Reading a nanobody interface one edit at a time: a transcriptional regulator from Planctomycetota

The target is a transcriptional regulator from Planctomycetota, possibly one domain of the full protein. The binder is a nanobody, numbered here sequentially along its chain rather than by an antibody scheme.

Target sequence: MLPVVELVRTLRLQAMIRGYRFVTKIWVSVGRETGMPVDQYRHALSMELSGELFENCQIDCVEDDGAEIKLDRMEGILVLPKCSS
Starting binder sequence: QVQLQESGGGLVQAGGSLRLSCTVSGRISSGYTMGWFRQAAGKGREFVAAMRWSWGYTYHTDSVKGRFTISKDSAKNTMYLQMNSLKPEDTAVYYCAHTSAPYISEREEEYENWGQGTQVTVSS

Folding the sequences together gives this model.
Amino acid sequence: MLPVVELVRTLRLQAMIRGYRFVTKIWVSVGRETGMPVDQYRHALSMELSGELFENCQIDCVEDDGAEIKLDRMEGILVLPKCSS
Amino acid sequence: QVQLQESGGGLVQAGGSLRLSCTVSGRISSGYTMGWFRQAAGKGREFVAAMRWSWGYTYHTDSVKGRFTISKDSAKNTMYLQMNSLKPEDTAVYYCAHTSAPYISEREEEYENWGQGTQVTVSS
Repeated sequence: MLPVVELVRTLRLQAMIRGYRFVTKIWVSVGRETGMPVDQYRHALSMELSGELFENCQIDCVEDDGAEIKLDRMEGILVLPKCSS
Repeated sequence: QVQLQESGGGLVQAGGSLRLSCTVSGRISSGYTMGWFRQAAGKGREFVAAMRWSWGYTYHTDSVKGRFTISKDSAKNTMYLQMNSLKPEDTAVYYCAHTSAPYISEREEEYENWGQGTQVTVSS
């Protein structure tokens, strides 16, 4: 399983659980020891982020010293309550 | 279930410092996120700072960046908020919060467990 596919699956599950209508930005750290160039990972991630949920999602990928690819932050728009009572 | 207990609040003069602690107990899943929120009288609860527990990525809201520092002691299962250069507008009840979400969010709705809060009062 590619790390990109696993990350996107996590985002879709969390968006469903938490009630996101849209995910507007994600922050990802790419460990230098993975050997994955940051720009290559960001591009692969942008291709995998499909559908209305991610239509305008910004991707902030940075390199760190670790050996893993990690999700740091997520931002988005929640589904608003349709009825309060 | 995760239980949280804040401590370290109190009265301090403007320009002073405080360190808040949040001790975490109960069953904790891997990859979780811990945060600090605050609520001033008559206001909504607002995000202050958070960290990804396992690998230590931190994020602070702009109004406290450079003055507040979130940190942890994994051996004690404790999160800290070091608050320096305190201002009267920092006066609030401070809450620690926990979420199993594998990312930092500023939205309080994403946090599943909350402490009871500790009062911080900054006098001018």

In the starting model, two binder loops do the work. In CDR2, W55, Y57 and Y59 lie against the target strand around K70, D72 and R73. In CDR3, Y103 covers Q14, L71, R73 and M74, while I104 pairs backbone to backbone with D72 and M74. Further along CDR3, E106 forms a salt bridge with the target's R73, and E110 and E112 form salt bridges with its R18, on a helix. None of these structures or effects has been tested in the laboratory; all are computed predictions.

Each candidate below carries one edit on the reference, the best design so far. It becomes the new reference only if it is predicted to bind better.

The first candidate carries R107G, in CDR3. Regarding this edit, the model expects the binder to hold the target far more loosely, so the reference stays. R107's side chain hydrogen-bonds to the backbone of the target's G76 and rests on L78. Glycine has no side chain to do either, which probably contributes to the loss. No reliable pose emerges for the candidate.

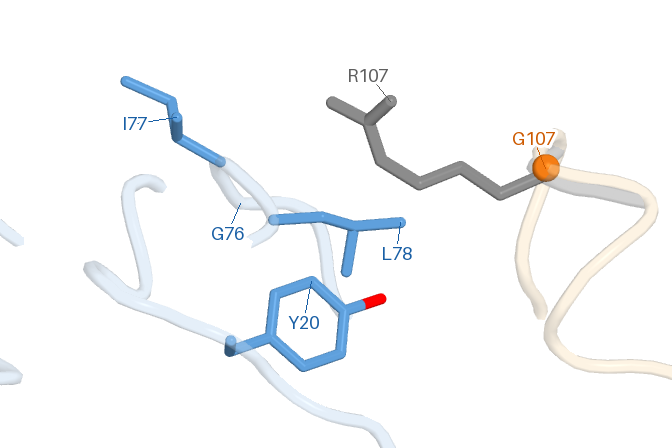
R107G laid onto the earlier design's pose, with the old side chain gray, the new one orange and target residues Y20, G76, I77 and L78 blue. Dashes in these pictures mark polar contacts in a single prediction; the description keeps to bonds found in a majority of the models.

The next candidate carries E109F, also in CDR3. Predicted binding to the target rises, and this candidate becomes the reference. E109 touches only L78, a greasy residue that offers an acid little. F109 reaches L78, Y20 and R18, and the likely benefit is an aromatic ring in place of a charge. Elsewhere, Y57 loses its contact with R73, so the gain is not free of cost.

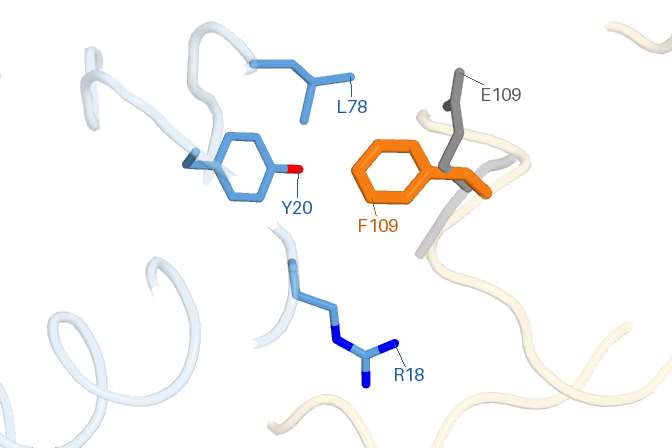
E109F in CDR3, beside target residues R18, Y20 and L78.

Now Y103V, in the middle of CDR3. With it in place, the binder plausibly binds the target far worse, and the reference is unchanged. Y103 spreads over Q14, L71, R73 and M74. Valine is greasy too, but it is smaller and has no ring, so it probably cannot cover the same surface. The model gives no dependable placement to check this against.

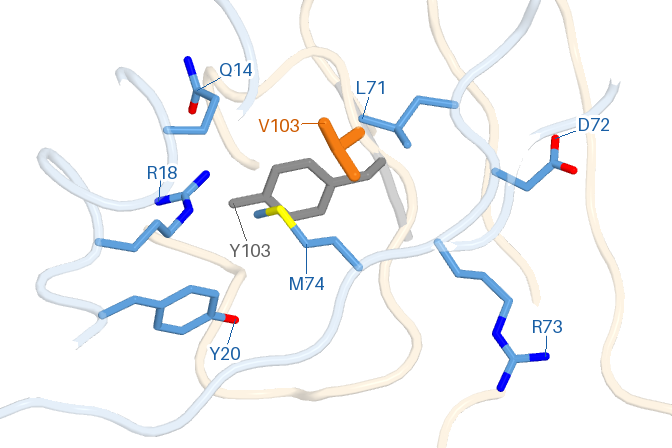
Y103V in CDR3, with target residues Q14, R18, Y20, L71, D72, R73 and M74.

R52K changes a CDR2 residue. Its predicted consequence for complex formation is a large loss, and R52 is kept. This one is puzzling: R52 makes only marginal contact with L71 and D72, and lysine keeps the positive charge. The contacts do not explain so large an effect, and the candidate's own pose is too uncertain to help.

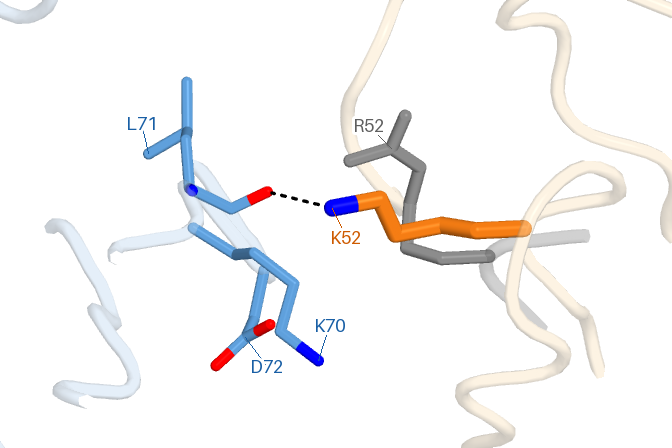
R52K in CDR2, near target residues K70, L71 and D72.

Y103K returns to the centre of CDR3. Following this edit, the complex is predicted to be far less stable, so Y103 remains. Lysine is long but has no ring, and it brings a positive charge to a spot where tyrosine rests on the positively charged R73. Losing the aromatic surface is the likelier common thread, since valine, which is uncharged, fares badly here as well.

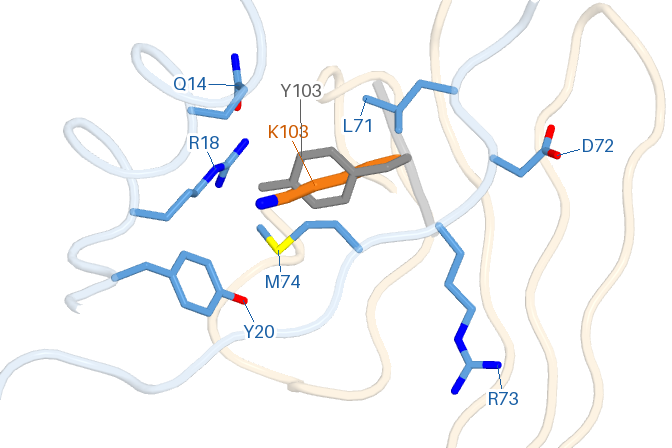
Y103K laid onto the earlier design's pose, with target residues Q14, R18, Y20, L71, D72, R73 and M74.

Consider I104Q, one position along. It is predicted to worsen binding greatly, and the reference stands. I104 pairs with D72 and M74 through its backbone, while its side chain rests on R73. The edit swaps a greasy side chain for a polar one, which may suit this packed position poorly. Because the backbone pairing does not depend directly on side-chain identity, the contacts account for the loss only in part.

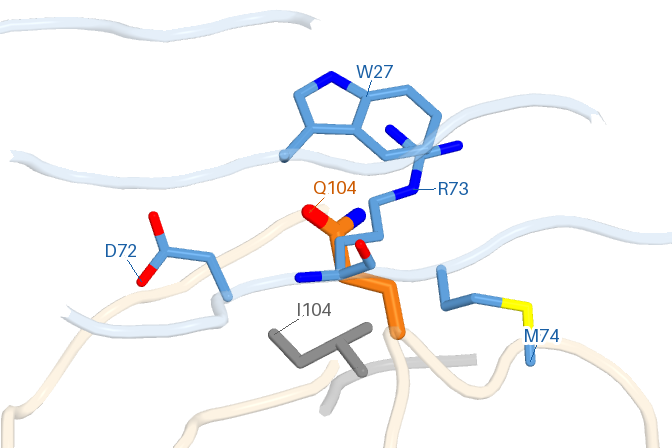
I104Q laid onto the earlier design's pose, with target residues W27, D72, R73 and M74.

Y57H is an edit in CDR2. On this change, the model has the binder gripping the target far more loosely, and Y57 stays. In the current reference Y57 rests on D72. Histidine is also aromatic, but its ring is smaller and more polar, so it may fill the space less well. How it would actually sit is unresolved.

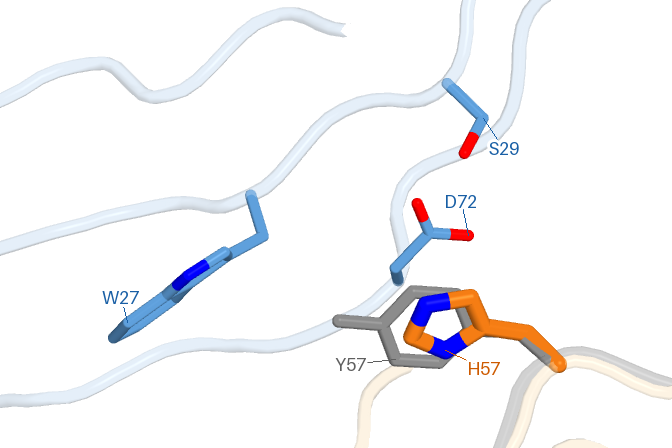
Y57H laid onto the earlier design's pose, with target residues W27, S29 and D72.

W55I sits close by in CDR2. Predicted binding drops sharply, and the edit is not kept. W55 lies against K70 and hydrogen-bonds to D72. Isoleucine stays greasy but gives up both the broad ring and the ability to form a side-chain hydrogen bond, a plausible reason for the loss.

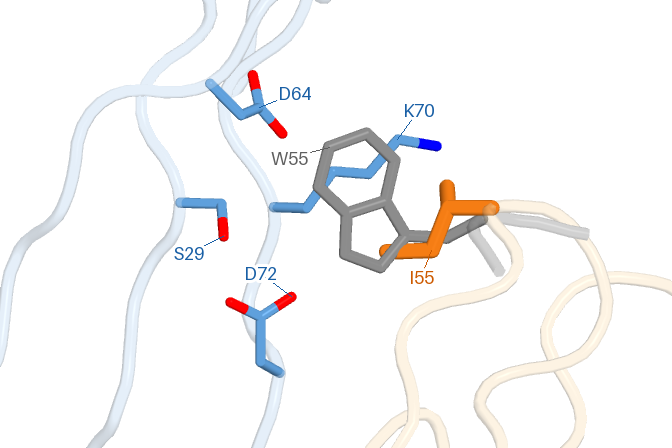
W55I laid onto the earlier design's pose, with target residues S29, D64, K70 and D72.

F109Y revisits the position that now holds phenylalanine. With it in place, the binder plausibly binds the target worse, so F109 stays. Y109 keeps Y20 and L78 but trades R18 for K82. Y57 regains R73, while R107 loses its hydrogen bond to the backbone of G76. The added hydroxyl, a small polar group, seems to shift the local arrangement without improving it overall.

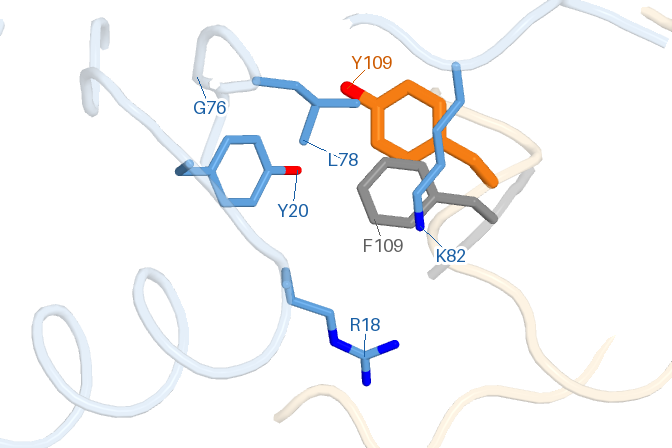
F109Y in CDR3, with target residues R18, Y20, G76, L78 and K82.

E110A removes an acid near the end of CDR3. The modelled consequence for the complex is a large loss, and E110 is retained. E110's side chain forms a salt bridge with R18 and a hydrogen bond with Y20, and its backbone also hydrogen-bonds to R18. Alanine cannot supply the negative charge, which probably matters beside a positive arginine.

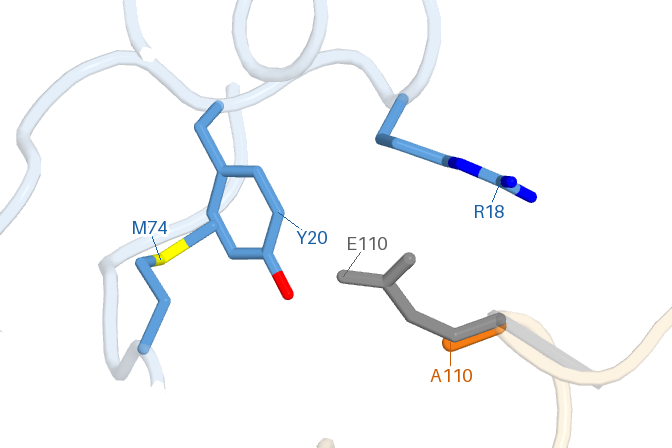
E110A laid onto the earlier design's pose, with target residues R18, Y20 and M74.

E110P puts a proline at the same place. Following this edit, the complex is again predicted to be far less stable, and the reference holds. Proline, like alanine, has no charge to offer R18, so the same inference covers both. Its rigidity may add to the trouble, but no trustworthy pose is available to show it.

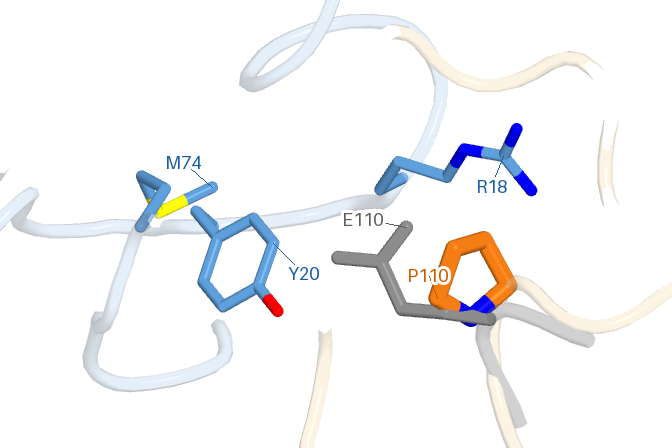
E110P laid onto the earlier design's pose, with target residues R18, Y20 and M74.

Consider W55N, back in CDR2. It is predicted to weaken binding severely, and W55 stays. Asparagine can form hydrogen bonds, as isoleucine cannot, yet both fare far worse than tryptophan. What they share is the absence of a large aromatic ring, so that ring is probably important against K70 and D72.

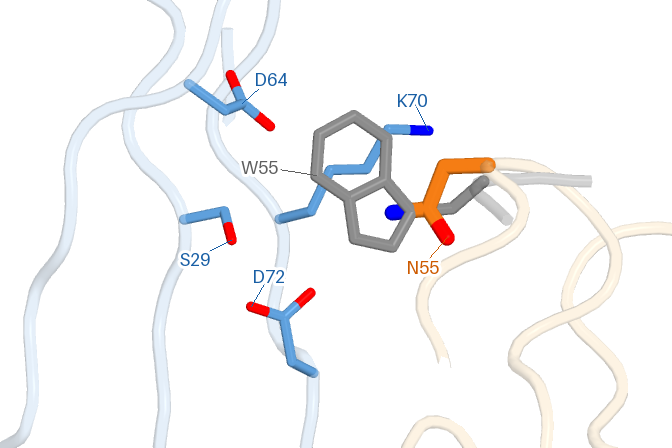
W55N laid onto the earlier design's pose, with target residues S29, D64, K70 and D72.

F109W tries a larger ring at 109. As for its effect, the model expects somewhat looser binding to the target, so F109 is kept. W109 gains a hydrogen bond to Y20 and touches L78 and K82, but it gives up packing on R18 and Y20, and R107 again loses its bond to G76. The larger ring may simply not fit as well here.

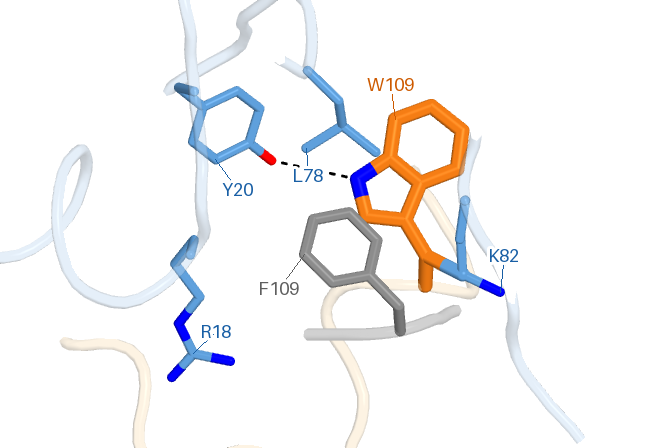
F109W in CDR3, with target residues R18, Y20, L78 and K82.

Y103W enlarges the ring at the centre of CDR3. Predicted binding rises by a large margin, and this candidate becomes the reference. W103 keeps Q14, L71, R73 and M74 and adds L11, A15 and R18, so the broader aromatic surface is the likely source of the gain. Y57 also touches R73 again, and S100 hydrogen-bonds to R18. In exchange, R107 loses its bond to G76, and E110 loses its backbone bond to R18 and its packing there.

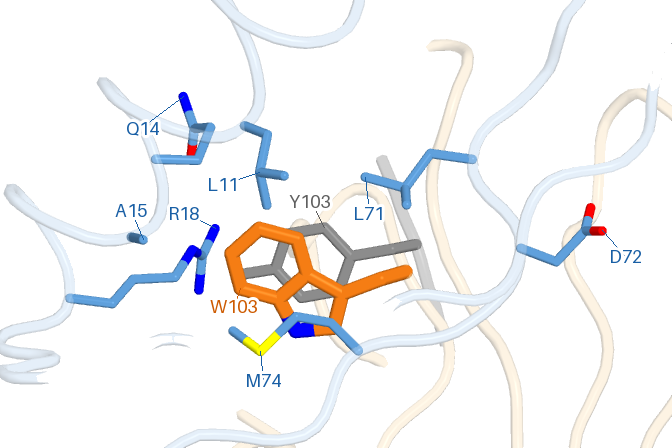
Y103W in CDR3, with target residues L11, Q14, A15, R18, L71, D72 and M74.

Y57H now appears on the new reference. With it, the binder plausibly binds the target far worse, as it did on the earlier background, and Y57 stays. Y57 now rests on both D72 and R73. The smaller, more polar ring remains a reasonable explanation, though the candidate's pose is unclear.

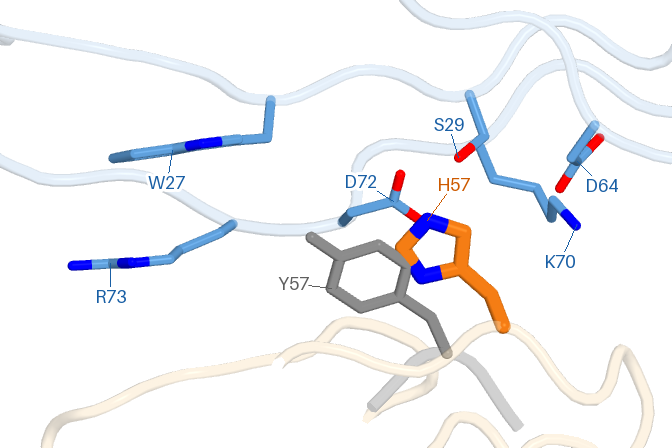
Y57H on the newer reference, with target residues W27, S29, D64, K70, D72 and R73.

A101N affects a small CDR3 residue that lies against R18. Its expected consequence for the complex is a large loss, and A101 is kept. Asparagine is bulkier and polar, so it may crowd a place that suits a small, nonpolar side chain. That single contact hardly explains the size of the effect.

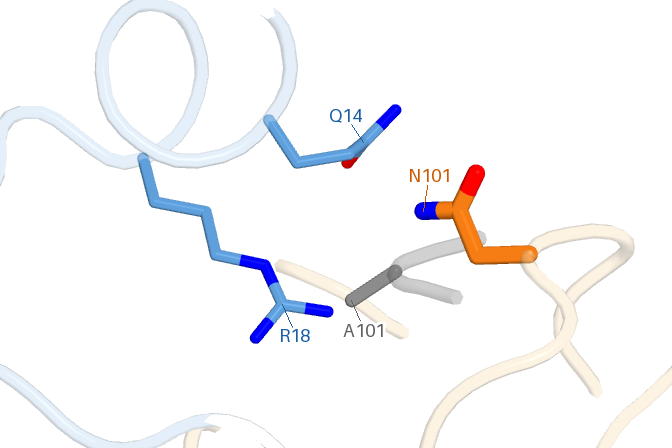
A101N in CDR3, with target residues Q14 and R18.

Y57K puts a lysine in CDR2. Following this edit, the complex is predicted to be far less stable, and the reference is unchanged. Lysine's charge could attract D72 but would repel R73, and it has no ring. As with histidine, what disappears is tyrosine's larger aromatic surface.

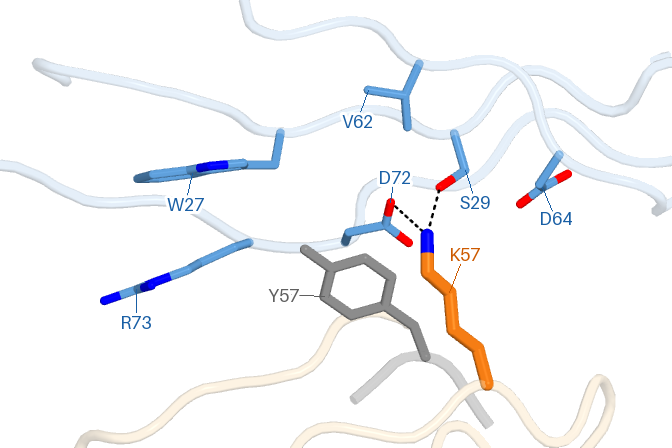
Y57K in CDR2, with target residues W27, S29, V62, D64, D72 and R73.

The overall best design is therefore the starting binder with E109F and Y103W, predicted to bind far better than the start.

Final binder sequence: QVQLQESGGGLVQAGGSLRLSCTVSGRISSGYTMGWFRQAAGKGREFVAAMRWSWGYTYHTDSVKGRFTISKDSAKNTMYLQMNSLKPEDTAVYYCAHTSAPWISEREFEYENWGQGTQVTVSS

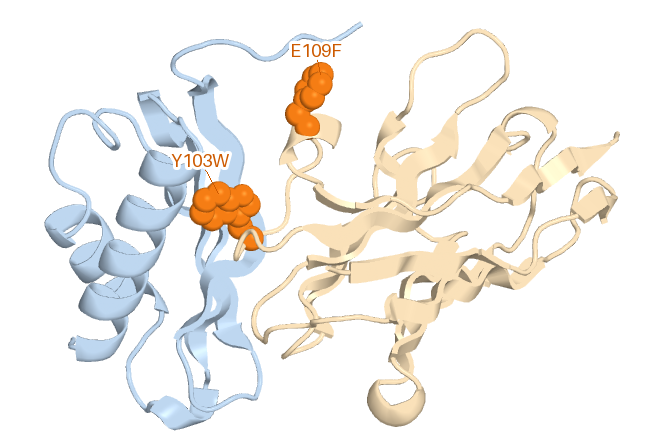
The whole final complex, target pale blue and binder pale orange, with the side chains at the edited positions 103 and 109 as orange spheres.

For this target, the predictions favor a broad aromatic centre in CDR3. Position 103 does best with tryptophan, spanning the helix residues L11, Q14, A15 and R18 and the strand residues L71, R73 and M74; tyrosine is weaker, and valine or lysine far worse. In CDR2, keep tryptophan at 55 and tyrosine at 57, against K70, D72 and R73. Keep I104, whose backbone pairs with the strand, and avoid glutamine there.

Around the target's R18 and Y20, keep the acid at 110 and a small residue at 101. E112 also pairs with R18, though it was never varied. Position 109 favors phenylalanine over glutamate, tyrosine or tryptophan, but those comparisons predate Y103W, and F109 has no listed contact in the final model, so its present role is uncertain. R52 and R107 are best left alone, with less certainty about why: R52 touches little, and R107 was tested only as glycine, before its bond to G76 disappeared from the reference. Lastly, E106 pairs with R73 but sits near the like-charged E75, a reminder to check both neighbours before adding charge.